Client: Which surface does this nanobody cover on its target, a DUF5062 family protein from Photobacterium damselae?

Target: MNKMKNEAKLIKKALELGFSYAKQQGYGDLDKSVPANYRVEIIYRMLVECKQITPLAVDQEDSIHMKHKLAIWISRLLPPEHELLQ

Starting nanobody: DVQLVESGGGLVQAGGSLRLSCAASGFTFSYSSMYWGRQAPGKGREWVSDIGYDGSEIYYASSVKGRFTISRDNAKNTLYLQMNNLKPEDTALYYCVKLARVTAGRADAVWGQGTQVTVSS

Folding the sequences together gives this model.
């Protein structure tokens, strides 16, 4: 697994967009109800449920791989010239 | 029906300032990440800046960073772009976009009609 440039910031942006999507799709205000250390997992699972990303293999379903999956997801949605993709 | 209506464009001399507004309706504005884009004559659409649903996670194109400021007022359902120290290369149609692209291979963005900004040298 190769880490992306700006991966930590990409994850923060991915969580922001994920919470925005959750509000729009009726999952509620997850940014207010979910403790910080579960936010990556909750957004990951929502995106899998909504078929936005494919699930990780069972032996790779951990925080590090979920974070990387979110970083990949957001990098495909952002404009190619976006500040975080430079 | 989602509607995005931009205003505040106009003709300004280089070095001047303009403030753009985008009035949003037909959706819960405070749930949506938003961005400003622009399109100069004969060119493709260019991302300018984005802002998260709660006003966090703000980013800018390198060509405008330090000169432009994005903001939002969720109580007024309005997105703003303060443009300072304008340059002729900032001349473009400016439009706001509801950022909701969540389906691979399909754009789910909604675009405004745009407001023209013309910067004379």
């Amino acid at each position: 697994m190769n880490k992306m440039k700006n991966e930590a910031k990409l994850i923060k942006k991915a969580l922001e967009l994920g919470f925005s999507y959750a509000k729009q799709q009726g999952y509620g205000d997850l940014d207010k109800s979910v403790p910080a250390n579960y936010r990556v997992e909750i957004i990951y699972r929502m995106l899998v449920e909504c078929k936005q990303i494919t699930p990780l293999a069972v032996d790779q379903e951990d925080s590090i791989h979920m974070k990387h999956k979110l970083a990949i997801w957001i990098s495909r949605l952002l404009p190619p010239e976006h500040e975080l993709l430079q | 029906d989602v509607q995005l209506v931009e205003s505040g464009g106009g003709l300004v001399q280089a070095g001047g300032s303009l403030r753009l507004s985008c009035a949003a309706s037909g959706f819960t504005f405070s749930y949506s990440s938003m961005y400003w884009g622009r399109q100069a004559p004969g060119k493709g659409r260019e991302w300018v800046s984005d802002i998260g649903y709660d006003g966090s996670e703000i980013y800018y194109a390198s060509s405008v960073k330090g000169r432009f400021t994005i903001s939002r007022d969720n109580a007024k359902n309005t997105l703003y772009l303060q443009m300072n120290n304008l340059k002729p290369e900032d001349t473009a149609l400016y439009y706001c976009v509801k950022l909701a692209r969540v389906t691979a291979g399909r754009a789910d963005a909604v675009w405004g009609q745009g407001t023209q900004v013309t910067v004379s040298s």

Consultant: It covers a largely helical face and a loop near the C-terminus. All structures and binding outcomes here are computed, not measured. Numbering is sequential along each chain, with no antibody scheme.

Client: The binder's S33, in CDR1, hydrogen-bonds to target E16. Does S33->T bind more tightly or more loosely than the start?

Consultant: More tightly, by prediction, so it becomes the working design. Threonine keeps that bond, rests against target E16 and L17, and adds a backbone hydrogen bond with S20. Its extra methyl probably improves the fit against the helix.

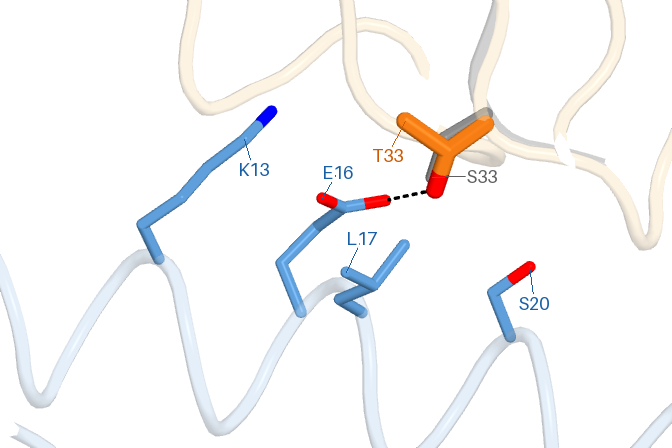
S33->T, with the old side chain gray, the new one orange, and target K13, E16, L17 and S20 blue. Here and below, any dashes link polar atoms that lie close in one sampled model; a bond that most other predictions lack is treated as absent in the text.

Client: In CDR3, R101 grazes target Y21 and Q25, while A107 has no stable partner. Do R101->T and A107->M change binding?

Consultant: They change predicted binding for the better, and both carry forward. T101 only brushes target Q24, while M107 lies against Y21, W73 and L77. Covering that hydrophobic patch may help, though neither mutation is isolated.

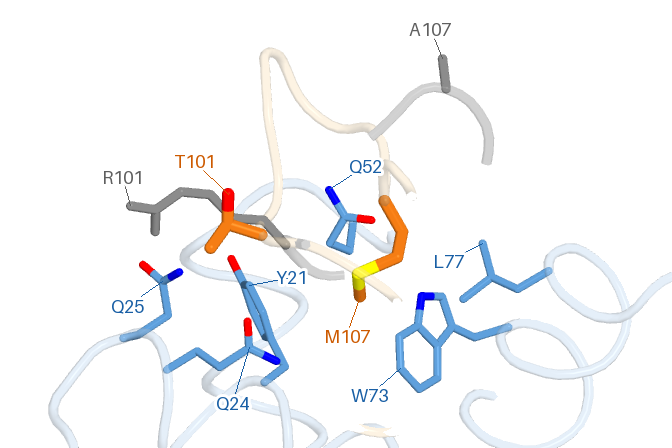
R101->T and A107->M, with target Y21, Q24, W73 and L77.

Client: CDR1's Y31 touches target K23 and has a backbone hydrogen bond with S20. CDR3's G105 skims Q52, and M107 covers the hydrophobic patch. What would you expect from Y31->E, G105->L and M107->I?

Consultant: Probably much weaker binding, so the working design stays. No reliable pose is predicted, leaving the cause unclear.

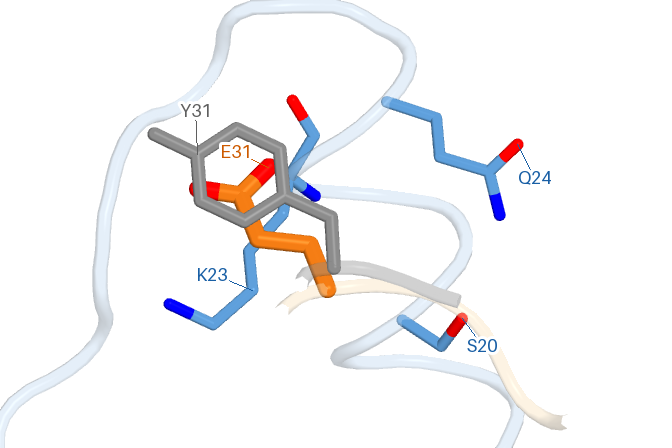
Y31->E, with target S20, K23 and Q24.

Client: CDR3's A100 just reaches target Q24. What does A100->M do to the strength of the complex?

Consultant: Nothing notable is predicted, and alanine stays. Methionine finds no lasting partner, which may explain why.

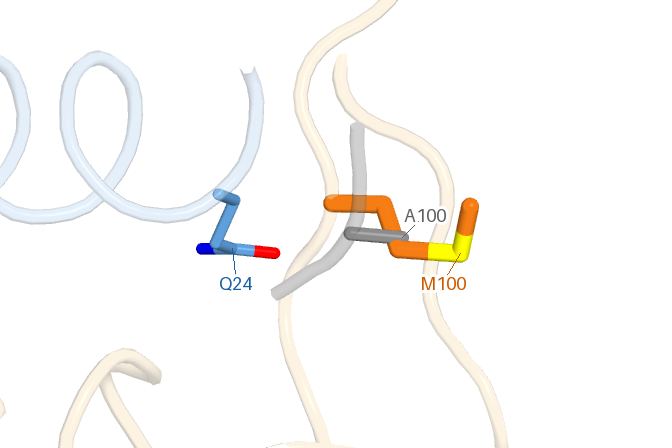
A100->M, with target Q24.

Client: M107 contacts target Y21, W73 and L77. Is binding tighter or looser with M107->L?

Consultant: Neither; it is predicted to bind about as well, and methionine stays. Of those partners leucine keeps only L77, but binder V102 gains a backbone hydrogen bond with target Q52, perhaps compensating.

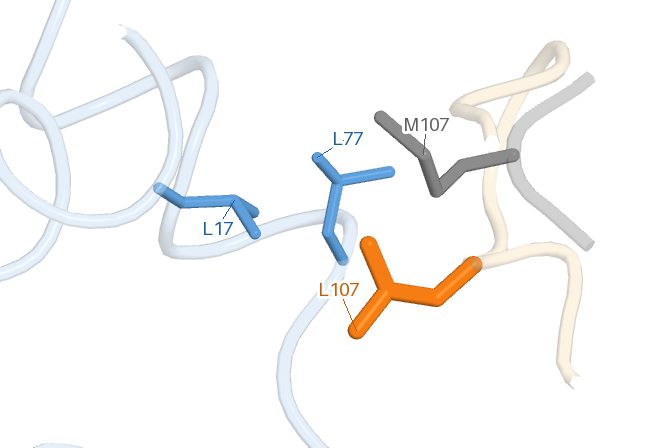
M107->L, with target L17 and L77.

Client: CDR2's D50 forms a salt bridge with target K13 and a hydrogen bond with H82. Does D50->F leave binding intact?

Consultant: No, predicted binding is far worse, so aspartate stays. No dependable pose emerges. Phenylalanine can make neither polar interaction, and its bulk may also interfere.

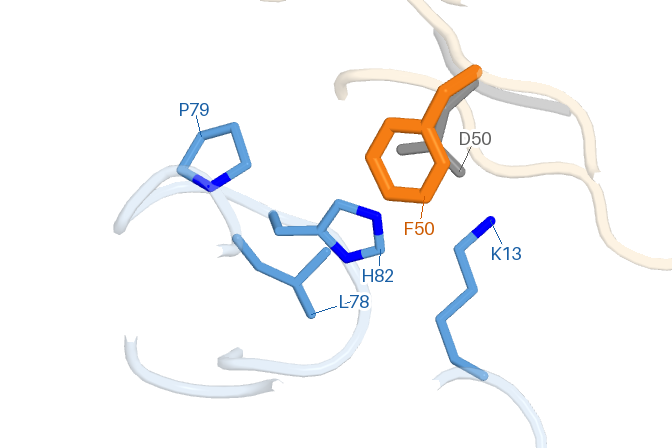
D50->F, with target K13, L78, P79 and H82.

Client: CDR2's Y53 lies against target E16, F19, S20 and K23, with a backbone hydrogen bond to E16. What should Y53->H do, combined with M107->L at the hydrophobic patch?

Consultant: It is expected to weaken binding, so neither is kept. Histidine adds a hydrogen bond to target E16 but loses S20 and K23, and binder T33 loses its packing and backbone bond. L107 again holds only target L77. Since M107->L alone is about neutral, the smaller ring at 53 is the likelier cause.

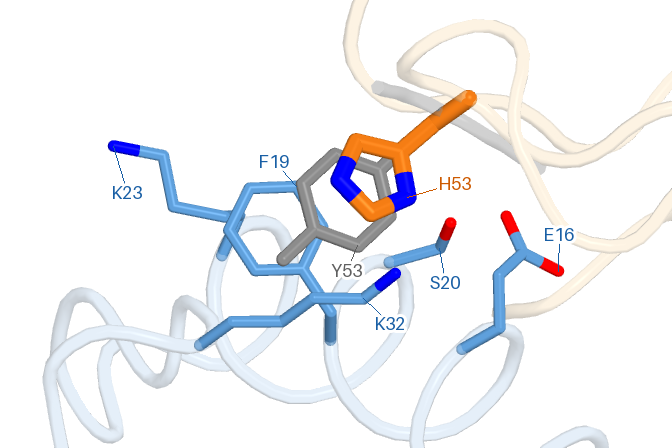
Y53->H, with target E16, F19, S20 and K23.

Client: What does Y53->R, at that same helical site, do to the complex?

Consultant: It greatly weakens the modelled complex, and tyrosine stays. Arginine forms a salt bridge with target D31 but gives up the ring's packing, while binder T33 again loses contacts. The charge pair apparently cannot replace that fit.

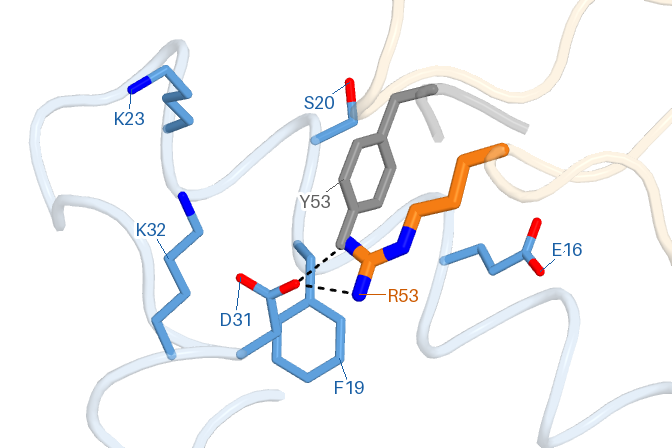
Y53->R, with target E16, F19, S20, K23 and D31.

Client: Y31 meets target S20 and K23. In CDR2, E57 contacts target K12, K13 and E16, and Y59 touches K13, H82, E83 and L84. Do Y31->S, E57->D and Y59->F tighten or loosen binding?

Consultant: They loosen predicted binding greatly, and none is kept. Two side chains shrink and another loses its hydroxyl, but without a trustworthy pose or separate variants, blame cannot be assigned.

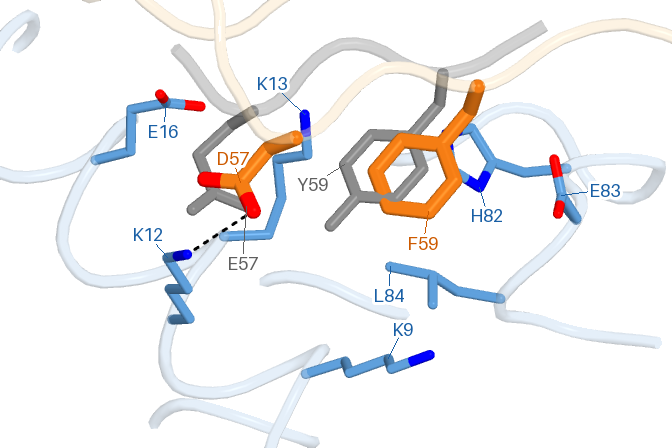
E57->D and Y59->F, with target K12, K13, E16, H82, E83 and L84.

Client: Should Y31->T alone, beside target S20 and K23, change binding?

Consultant: Yes, much for the worse in the prediction, so Y31 stays. Threonine keeps both contacts and adds target F19, but binder T33 loses its hold on L17 and S20, and binder Y53 also leaves S20. The tyrosine at 31 may help seat its neighbours.

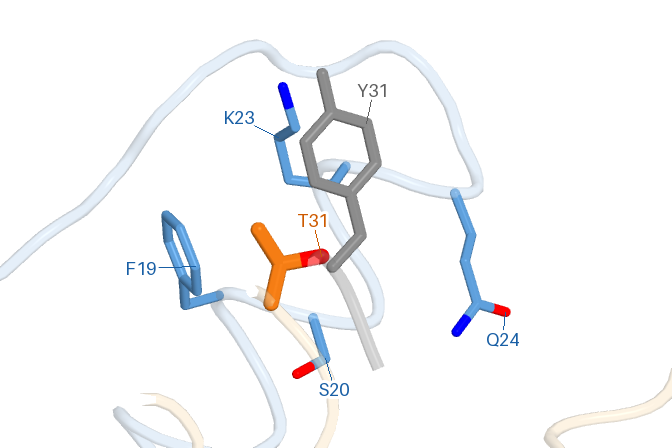
Y31->T, with target F19, S20, K23 and Q24.

Client: What do you expect from Y53->F, where the ring meets target E16, F19, S20 and K23?

Consultant: Much weaker predicted binding, so it is set aside. There is no reliable pose to explain this. Only the hydroxyl is removed, and its hydrogen bond to target D31 in the start suggests a role, although the working design lacks that bond.

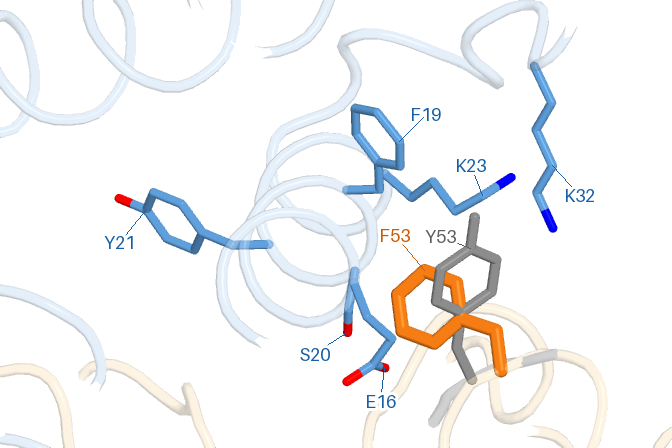
Y53->F, with target E16, F19, S20 and K23.

Client: T33 hydrogen-bonds with target E16 and S20 and touches L17. What does T33->N do to the complex?

Consultant: It sharply weakens the computed complex, and threonine stays. Asparagine only grazes those residues, and binder D54 sits near the like-charged target E16. The longer amide probably fits poorly here.

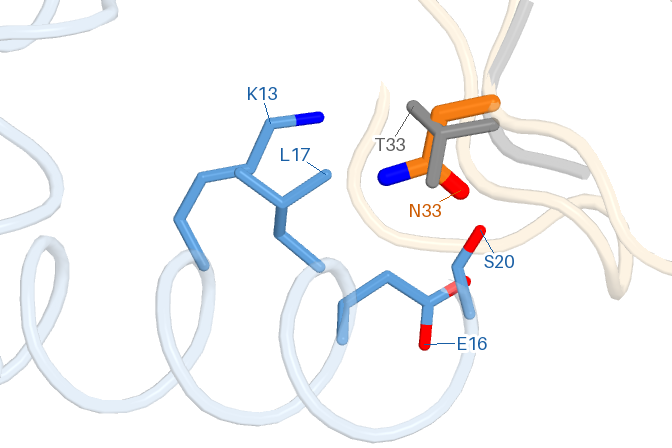
T33->N, with target K13, E16, L17 and S20.

Client: Y31 and Y53 both contact target S20 and K23, while CDR2's S56 brushes E16. Is a design with Y31->K, Y53->F and S56->R tighter or looser?

Consultant: Far looser, by prediction, and none carries forward. No credible pose results. Y53->F is very costly alone and could suffice, so the other two remain hard to judge.

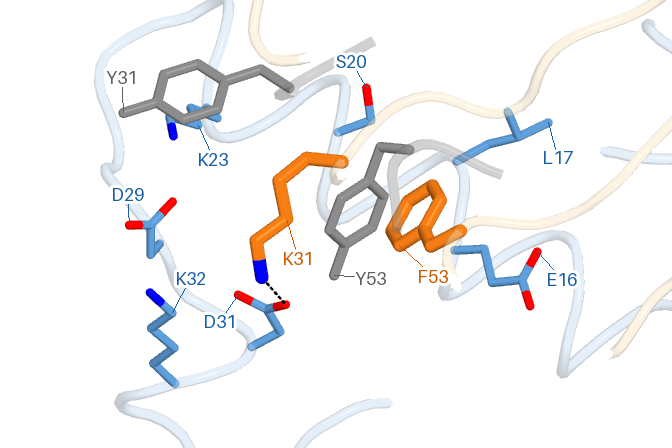
Y31->K and Y53->F, with target E16, S20, K23 and D31.

Client: CDR3's L99 scarcely reaches target Q24. Does L99->W leave binding as it is?

Consultant: It improves predicted binding and joins the working design. Tryptophan reaches target L78, and the binder's framework W47 regains a backbone hydrogen bond with target E81. The larger ring plausibly fills space that leucine leaves open.

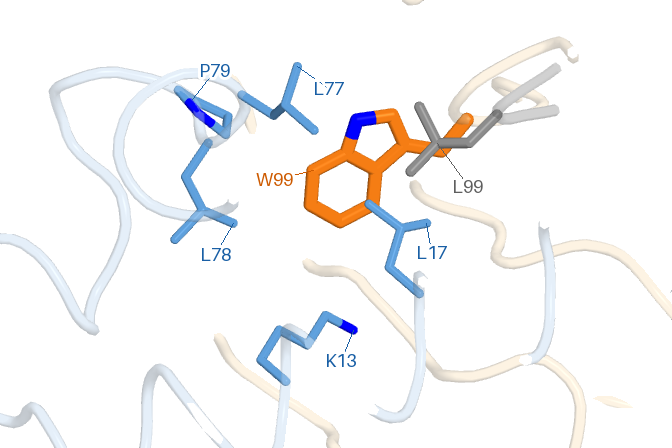
L99->W, with target K13, L17, L77, L78 and P79.

Client: T33 engages target E16, L17 and S20, while A100 and T101 lightly touch Q24 and Y21, respectively. What should T33->S, A100->L and T101->H do?

Consultant: They are expected to strengthen binding, and all carry forward. Serine keeps only the bond to target E16. L100 now covers target L17 and makes a backbone hydrogen bond with Q24, which H101 merely grazes. Binder Y53 gains packing with target D31, and M107 trades L77 for Q52. Leucine may offset serine's lost contacts, but no mutation can be credited alone.

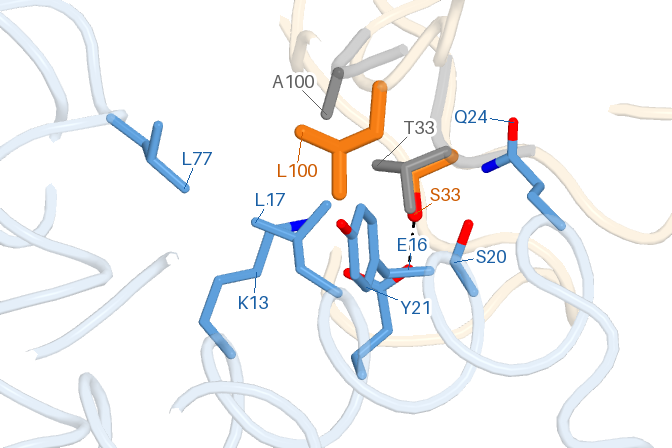
T33->S and A100->L, with target E16, L17, S20 and Q24.

Client: W99 now nestles against target K13, L17 and L78. What does W99->L do to the complex?

Consultant: It greatly weakens the predicted complex, so tryptophan stays. Leucine retains only target L17, and binder Y53 loses target D31. New polar contacts with target K32 apparently cannot compensate. This supports tryptophan acting as a bridge between the target's helix and loop.

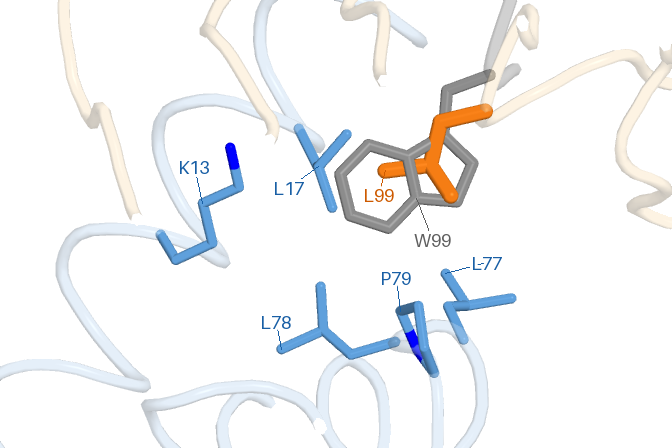
W99->L, with target K13, L17, L77, L78 and P79.

Client: Which design ranks highest overall?

Consultant: The one carrying L99->W, A100->L, R101->H and A107->M, with position 33 back at serine. It is predicted to bind far better than the start, with a confidently modelled interface.

Its sequence: DVQLVESGGGLVQAGGSLRLSCAASGFTFSYSSMYWGRQAPGKGREWVSDIGYDGSEIYYASSVKGRFTISRDNAKNTLYLQMNNLKPEDTALYYCVKWLHVTAGRMDAVWGQGTQVTVSS

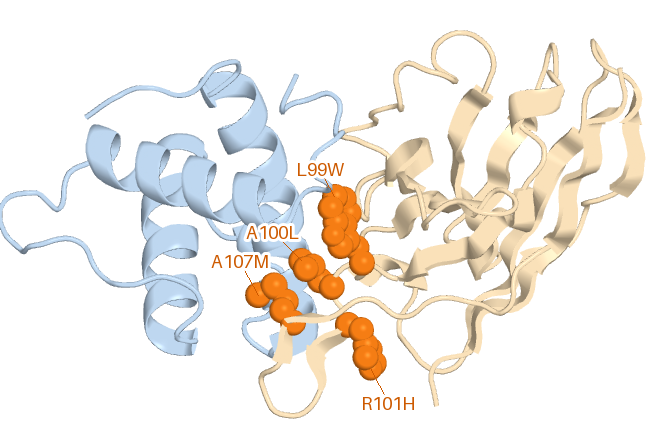
The whole final complex, with the target pale blue, the binder pale orange, and side chains that differ from the start as orange spheres.

Client: What does this target want from a binder?

Consultant: The predictions favor hydrophobic CDR3 side chains, most clearly tryptophan at 99 against target K13, L17 and L78. Leucine at 100 and methionine at 107 belong to favorable combinations, and leucine at 107 does about as well when tried alone.

Along the target helix from E16 to K23, they favor tyrosines at binder positions 31 and 53, and a small hydroxyl side chain at 33. Aspartate at 50 pairs with target K13 and H82. Binder W47, Y59, Y60 and K65 line the target's C-terminal loop, though none is varied alone.

The predictions argue against replacing the tyrosine at 31 or 53, even with phenylalanine at 53, and against asparagine at 33, phenylalanine at 50 or a return to leucine at 99.